The starting design is a 94-residue minibinder that rests mainly its third and fourth helices against a helical surface of the target, a TolC family protein from Rickettsia.

Target: MGAAANASESAKKTFLASEYSKAVVHLSVISNVTISYFNLLALDKQIYLTEKLIEAQTEIYKLNQKLHNLGVDDLISVSEAASERALTKLSLPPLKQQRHEQETTLKILVVEFLKI

Starting design: DDDEKEFQKALKQVKALLDEIIAEAEKHKDDDKLPDSVKELLEKAAKILDKVPGEVMDDMKTVVNQLIDLVDFGSIEAFLLVSKLFKKVVENLI

Backbone model:
């Protein structure tokens, strides 16, 4: 009599524990989706700011070219402006690659949620 | 048994708030930003979750706080994704 009631109560507790464990895993994946999304936003901002810096460096380069052509500034200033712009431009492809990888990670996390 | 009833009561309240939150967010899906009323509803959900101890409740509170951050700093699309996933978890426990 008590054994049958205890077995039924034990089965309920086991089922609830299983559902709670599954919920913890799902909530962890949801948290990682949010974190991954904010990482993606940070990369988008870095790319945007890098592109804006290249635009400003382009204007500085053009100004140095004009000053050199007028005899007011030397060729070293033109070379330094060109080098700074080139270095900034070289940083852009790795950032775009990181953004692509982060976007893929976000998609995988959503799929992972659906599988568990 | 009384703890289970408190847990279920909190879940049903949070689910009702999530339904309201998602409905309000959907109205603004073409806007730049969600209204402060969405954030107020999320803060209400966080208070409900604070009243009931447990690992699941703590994890839900983490997700609610992440949703609050998405109101201020995220896209409405991302907010809807996370809130809908969270709602599925809450519904499964009810």
């Amino acid at each position: 009599m008590g054994a049958a009631a205890n077995a039924s109560e034990s089965a309920k507790k086991t089922f609830l524990a299983s559902e709670y464990s599954k919920a913890v895993v799902h909530l962890s994946v949801i948290s990682n989706v949010t974190i991954s999304y904010f990482n993606l936003l940070a990369l988008d901002k870095q790319i945007y700011l890098t592109e804006k810096l290249i635009e400003a460096q382009t204007e500085i380069y053009k100004l140095n070219q004009k000053l050199h052509n007028l005899g007011v500034d030397d060729l070293i200033s033109v070379s330094e402006a060109a080098s700074e712009r080139a270095l900034t431009k070289l940083s852009l492809p790795p950032l775009k690659q990181q953004r692509h990888e982060q976007e893929t990670t976000l998609k995988i996390l959503v799929v992972e949620f659906l599988k568990i | 048994d009384d703890d289970e009833k408190e847990f279920q009561k909190a879940l049903k309240q949070v689910k009702a708030l999530l339904d309201e939150i998602i409905a309000e967010a959907e109205k603004h899906k073409d806007d730049d930003k969600l209204p402060d009323s969405v954030k107020e509803l999320l803060e209400k959900a966080a208070k409900i979750l604070d009243k009931v101890p447990g690992e699941v409740m703590d994890d839900m509170k983490t997700v609610v706080n992440q949703l609050i951050d998405l109101v201020d700093f995220g896209s409405i699309e991302a907010f809807l994704l996370v809130s809908k996933l969270f709602k599925k978890v809450v519904e499964n426990l009810i």

The binder's Phe7, Val56 and Leu93 gather around target Tyr20, while Met60, Val63, Leu85, Phe86 and Val89 cover the hydrophobic stretch around target Leu27, Ile30 and Phe113. Binder Gln66 hydrogen-bonds to target Ser31, and binder Leu70 and Ala78 meet target Tyr37. All structures and outcomes here are computed predictions, not laboratory measurements. Every mutation is in the binder, and each variant is compared with the current lead, initially the starting design.

## Variant 1

What do Met60Trp and Gln66Phe, both in helix 3, do?

Result: The pair is computed to be strongly unfavorable, leaving no reliable binding pose. Met60 lay against target Leu27, and Gln66 hydrogen-bonded to target Ser31. Phenylalanine cannot make those bonds, though tryptophan's bulk could also be responsible.

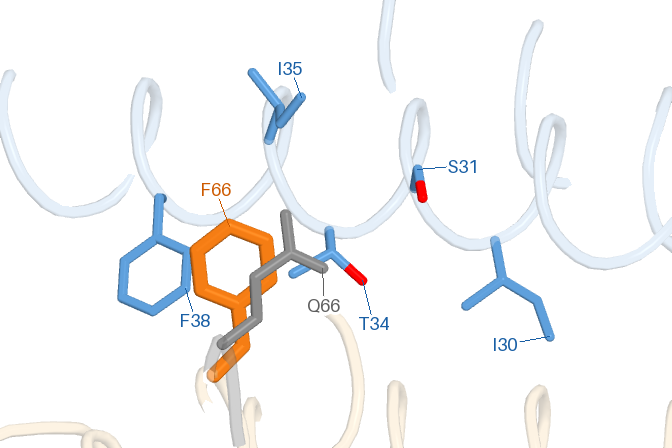
Gln66Phe near target Ser31 and Thr34, with the old side chain gray, the new one orange and target residues blue. These views use one predicted model apiece and draw its polar contacts as dashes; the text follows the consensus of the predictions, so the two can differ.

## Variant 2

How do Ala78Ser, Val82Tyr and Leu85Tyr in helix 4 fare?

Result: They are predicted to be highly deleterious, and the binder's placement becomes uncertain. Ala78 met target Tyr37, Val82 grazed Ile30, Val33 and Thr34, and Leu85 contacted Ile30 and Phe113. Added bulk and hydroxyl groups may suit this largely nonpolar surface poorly.

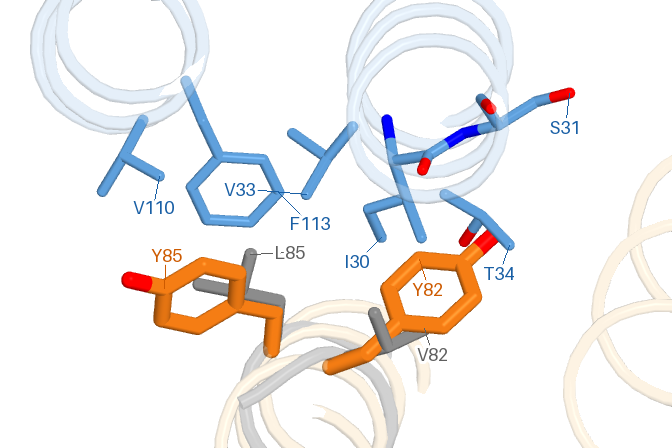
Leu85Tyr and Val82Tyr, overlaid on the earlier pose, near target Ile30, Val33 and Phe113.

## Variant 3

What follows from Phe73Trp, in the loop between helices 3 and 4?

Result: This mutation alone is computed to be very unfavorable. Phe73 only brushed target Phe38 and Leu41, yet tryptophan leaves no dependable pose. The loop may lack room for a larger ring.

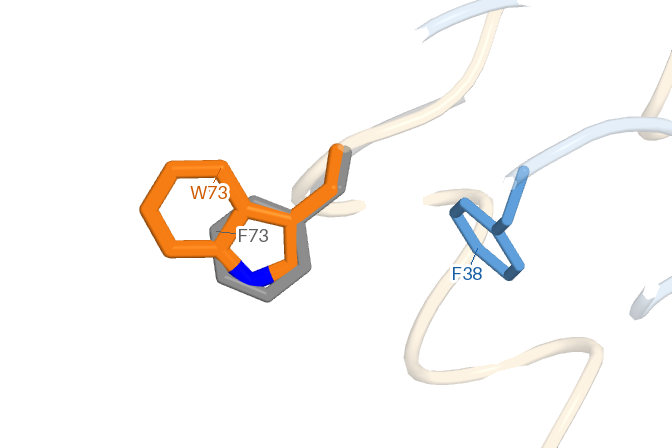
Phe73Trp beside target Phe38.

## Variant 4

What about Phe7Ile in helix 1, Thr62Arg in helix 3 and Leu93Ile in helix 4?

Result: The combination is predicted to be severely deleterious, with no clear docking arrangement. Phe7 and Leu93 both leaned on target Tyr20, while Thr62 skimmed Ser31. The β-branched isoleucines may fit Tyr20 less well, but arginine's contribution cannot be separated out.

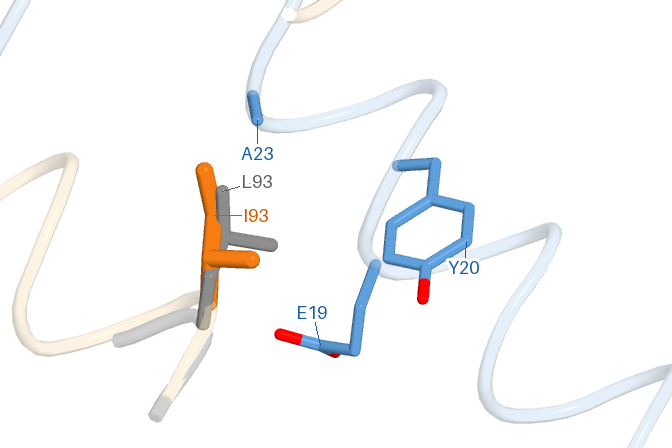
Leu93Ile, superposed on the earlier pose, near target Glu19, Tyr20 and Ala23.

## Variant 5

How does the design respond to Phe7Trp and Phe86Tyr?

Result: Although both remain aromatic, the change is computed to be strongly unfavorable, and the pose becomes unreliable. Phe7 contacted target Tyr20, and Phe86 in helix 4 contacted Leu27. A larger ring at the former or a buried hydroxyl at the latter could be the cause.

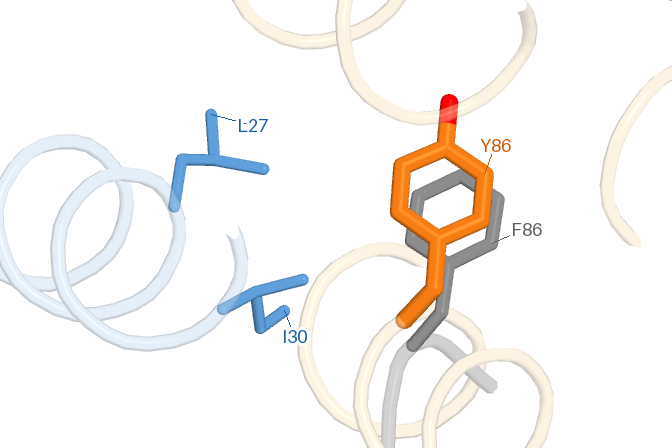
Phe86Tyr near target Leu27 and Ile30.

## Variant 6

What is the effect of Asp59Asn and Gln66Ile in helix 3?

Result: A heavily deleterious effect is predicted, without a settled pose. Asp59 lay against target Leu27. Isoleucine, like phenylalanine earlier, cannot replace Gln66's hydrogen bonds to target Ser31, which suggests they matter, although neither substitution is tested alone.

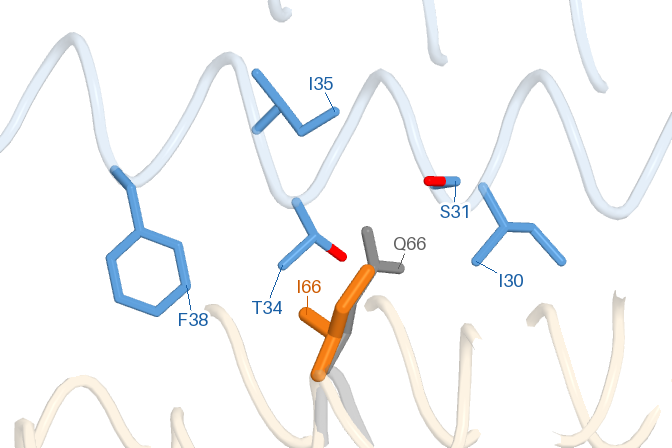
Gln66Ile, placed on the earlier pose, near target Ser31 and Thr34.

## Variant 7

Where do Met60Lys, Ala78Leu and Phe86Glu take the design?

Result: The trio is computed to be very unfavorable, and no convincing complex forms. Met60 and Phe86 both covered target Leu27, where charged replacements would probably be costly to bury. Leucine also adds bulk where Ala78 met target Tyr37.

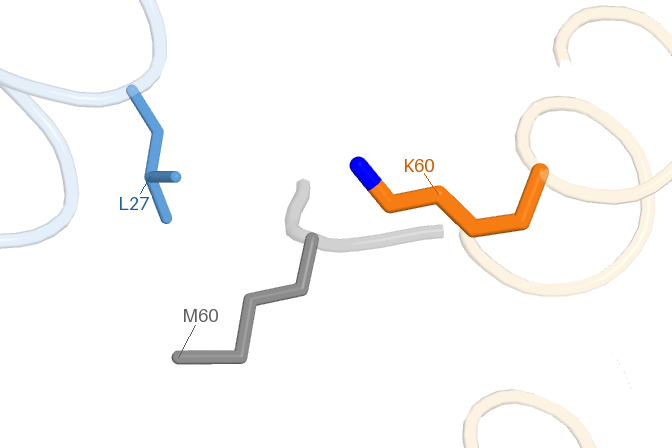
Met60Lys, overlaid on the earlier pose, beside target Leu27.

## Variant 8

What happens with Asp59Ile, Val82Met and Leu93Glu?

Result: These are predicted to be strongly deleterious, leaving the pose in doubt. Leu93 contacted target Glu19, Tyr20 and Ala23, so glutamate could both forfeit hydrophobic contact and repel Glu19. The changes facing target Leu27 and Val33 may contribute too.

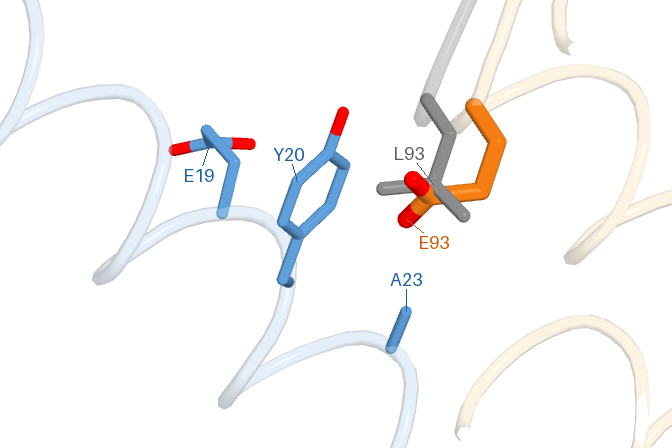
Leu93Glu near target Glu19, Tyr20 and Ala23.

## Variant 9

How do Phe73Met, Leu85Ile and Phe86Tyr work together?

Result: The set is computed to be highly unfavorable, with no trustworthy placement. Isoleucine reshapes the side chain that met target Ile30 and Phe113, tyrosine again brings a hydroxyl toward Leu27, and methionine replaces the ring near Phe38. No single cause can be identified.

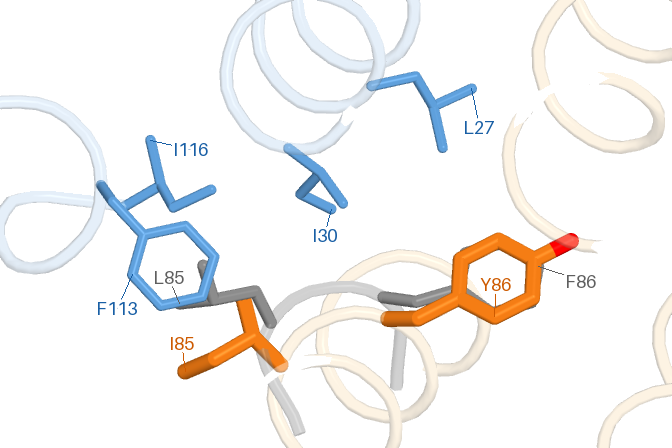
Leu85Ile and Phe86Tyr near target Leu27, Ile30 and Phe113.

## Variant 10

What comes of Phe73Ile with Leu85Val?

Result: The prediction is again sharply deleterious, and the docking is unresolved. Valine may be too short to reach target Ile30 and Phe113 as Leu85 did, though the loop change near target Phe38 is an equally open possibility.

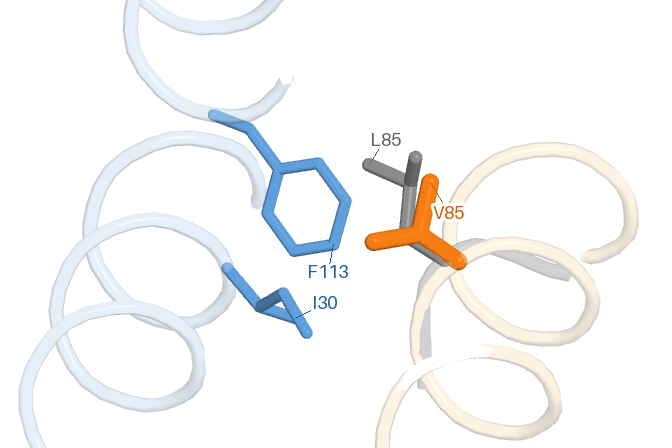
Leu85Val, superposed on the earlier pose, near target Ile30 and Phe113.

## Variant 11

What do Ser75Val in the loop and Val82Leu in helix 4 bring?

Result: They are computed to be very unfavorable, giving no dependable pose. Ser75 hydrogen-bonded to target Tyr37 through both backbone and side chain, and valine lacks the hydroxyl. Leucine may also fit awkwardly by target Val33 and Thr34.

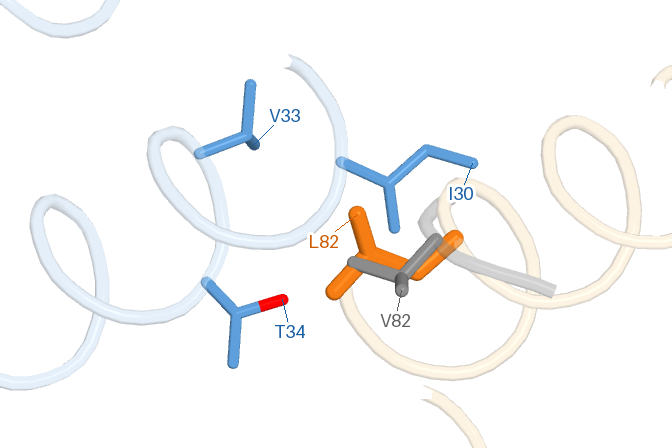
Val82Leu near target Ile30, Val33 and Thr34.

## Variant 12

How do Glu4Asp in helix 1, Ser75Glu and Val82Ile fare?

Result: The combination is predicted to be beneficial and becomes the current lead. Ile82 sits against target Val33 and Thr34, which valine only grazed. Glu75 keeps the hydrogen bonds to target Tyr37 and adds side-chain packing, while Asp4 loses Glu4's hydrogen bond to Tyr20. Isoleucine plausibly fills space while keeping valine's branching, but its share of the gain is unknown.

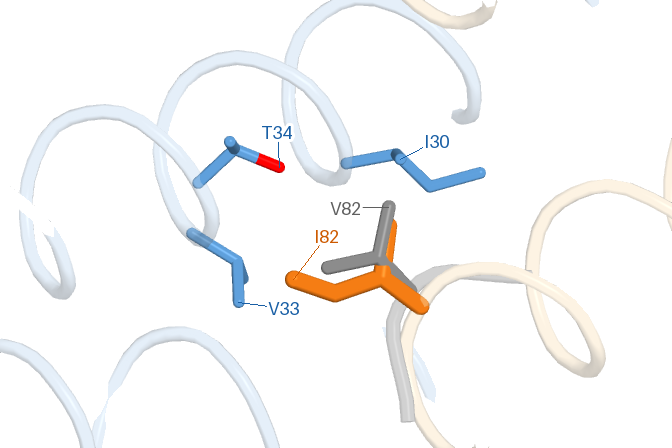
Val82Ile near target Ile30, Val33 and Thr34.

## Variant 13

What does Asp59Ala in helix 3 do on its own?

Result: It is computed to be favorable and is carried forward. Alanine keeps the contact with target Leu27, and binder Gln66 picks up a hydrogen bond to the Ser31 backbone. A small, nonpolar, helix-favoring residue probably suits this spot better than a carboxylate. Asparagine and isoleucine also removed the charge, but they are larger and came with other mutations.

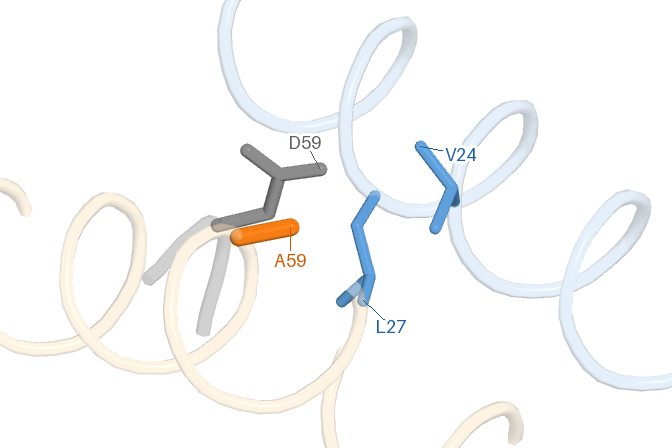
Asp59Ala near target Val24 and Leu27.

## Variant 14

What follows from Asn65Gln in helix 3 with Leu81Phe and Lys87Asp in helix 4?

Result: A beneficial effect is predicted, making this the current lead. Phe81 reaches target Val110, whereas leucine had no lasting target contact. Positions 65 and 87 make no persistent contact before or after. The wider hydrophobic footprint is a plausible explanation, though the mutations are not separated.

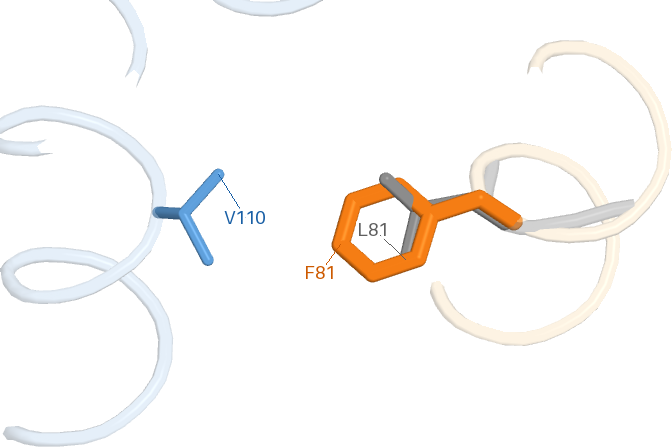
Leu81Phe beside target Val110.

## Variant 15

What is the effect of Leu70Phe in helix 3?

Result: The mutation is computed to be unfavorable, so the current lead stands. The ring keeps target Tyr37 and Phe38 and trades Thr34 for Leu41. Binder Gln66 loses its hydrogen bond to the Ser31 backbone, and Glu75 loses its side-chain contacts with Tyr37, suggesting that the bulk displaces neighbors.

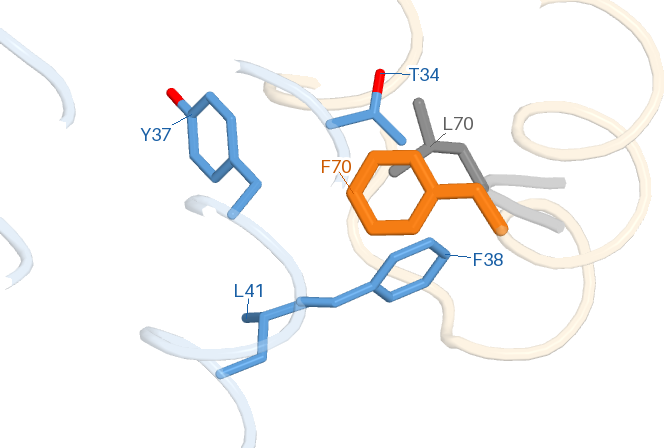
Leu70Phe among target Thr34, Tyr37, Phe38 and Leu41.

## Variant 16

How does the design respond to Leu70Asn and Phe73Gly?

Result: Together they are predicted to be beneficial and give the new current lead. Asn70 retains only target Phe38 among leucine's partners, and Gly73 gives up its contact with that ring, as does binder Asp69. Binder Ala78 and Glu75 now meet Phe38, and Glu75 exchanges its side-chain contacts with Tyr37 for a salt bridge to target Lys45. Less bulk and a more flexible loop may allow this rearrangement.

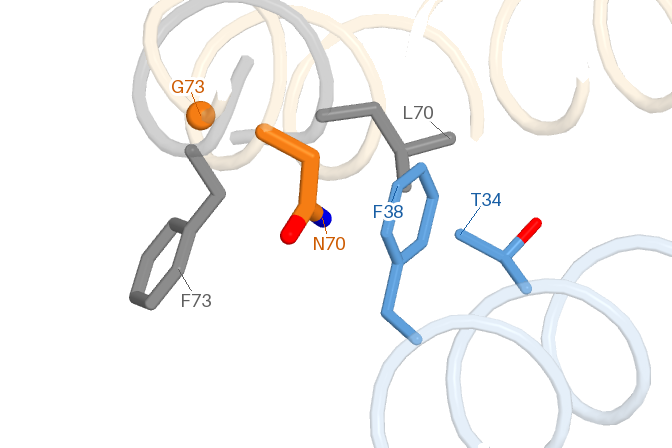
Leu70Asn and Phe73Gly near target Thr34 and Phe38, with the old binder overlaid on the new pose.

## Variant 17

What does Val56Leu in helix 3 change?

Result: It is predicted to be neutral and is not kept. Leucine adds target Ala23 and Val24 to valine's contact with Tyr20, and binder Gln8 gains a hydrogen bond to Tyr20. However, the salt bridge from binder Glu75 to target Lys45 disappears, perhaps offsetting these gains.

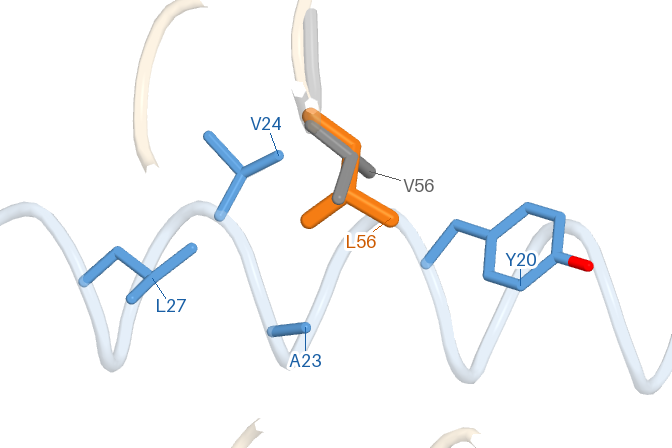
Val56Leu near target Tyr20, Ala23, Val24 and Leu27.

## The final design

Variant 16 is the best overall, computed to be far more favorable than the start, with a confidently modelled interface. It carries Glu4Asp, Asp59Ala, Asn65Gln, Leu70Asn, Phe73Gly, Ser75Glu, Leu81Phe, Val82Ile and Lys87Asp.

Final design: DDDDKEFQKALKQVKALLDEIIAEAEKHKDDDKLPDSVKELLEKAAKILDKVPGEVMDAMKTVVQQLIDNVDGGEIEAFLFISKLFDKVVENLI

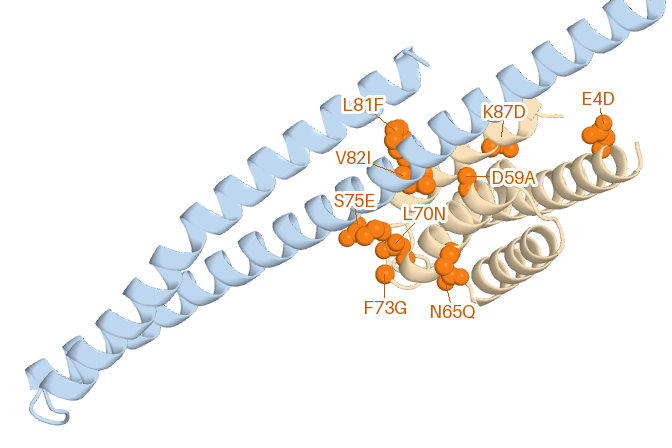
The final complex, with the target pale blue, the binder pale orange and side chains that differ from the start as orange spheres.

## What this target wants

The predictions favor a continuous hydrophobic face. Binder Phe7, Val56 and Leu93 surround target Tyr20, while Ala59, Met60, Phe86 and Val89 cover target Leu27. Binder Val63 and Leu85 meet target Ile30, with Leu85 and Val89 also reaching Phe113. On helix 4, Ile82 rests on target Thr34 and Phe38, and Phe81 on Tyr37 and Val110.

Polar residues are favored where they have partners: binder Gln66 with target Ser31, Asn92 with Glu19, and Glu75 with Lys45. Near target Phe38, the predictions prefer compact residues, namely Asn70, Gly73 and Ala78.

The clearest things to avoid, each tested alone, are phenylalanine at binder position 70, tryptophan at 73 and aspartate in place of alanine at 59. More tentatively, since the evidence comes from combined mutations, the predictions disfavor charges at 60, 86 and 93, hydrophobic replacements for Gln66, and any reshaping of Leu85.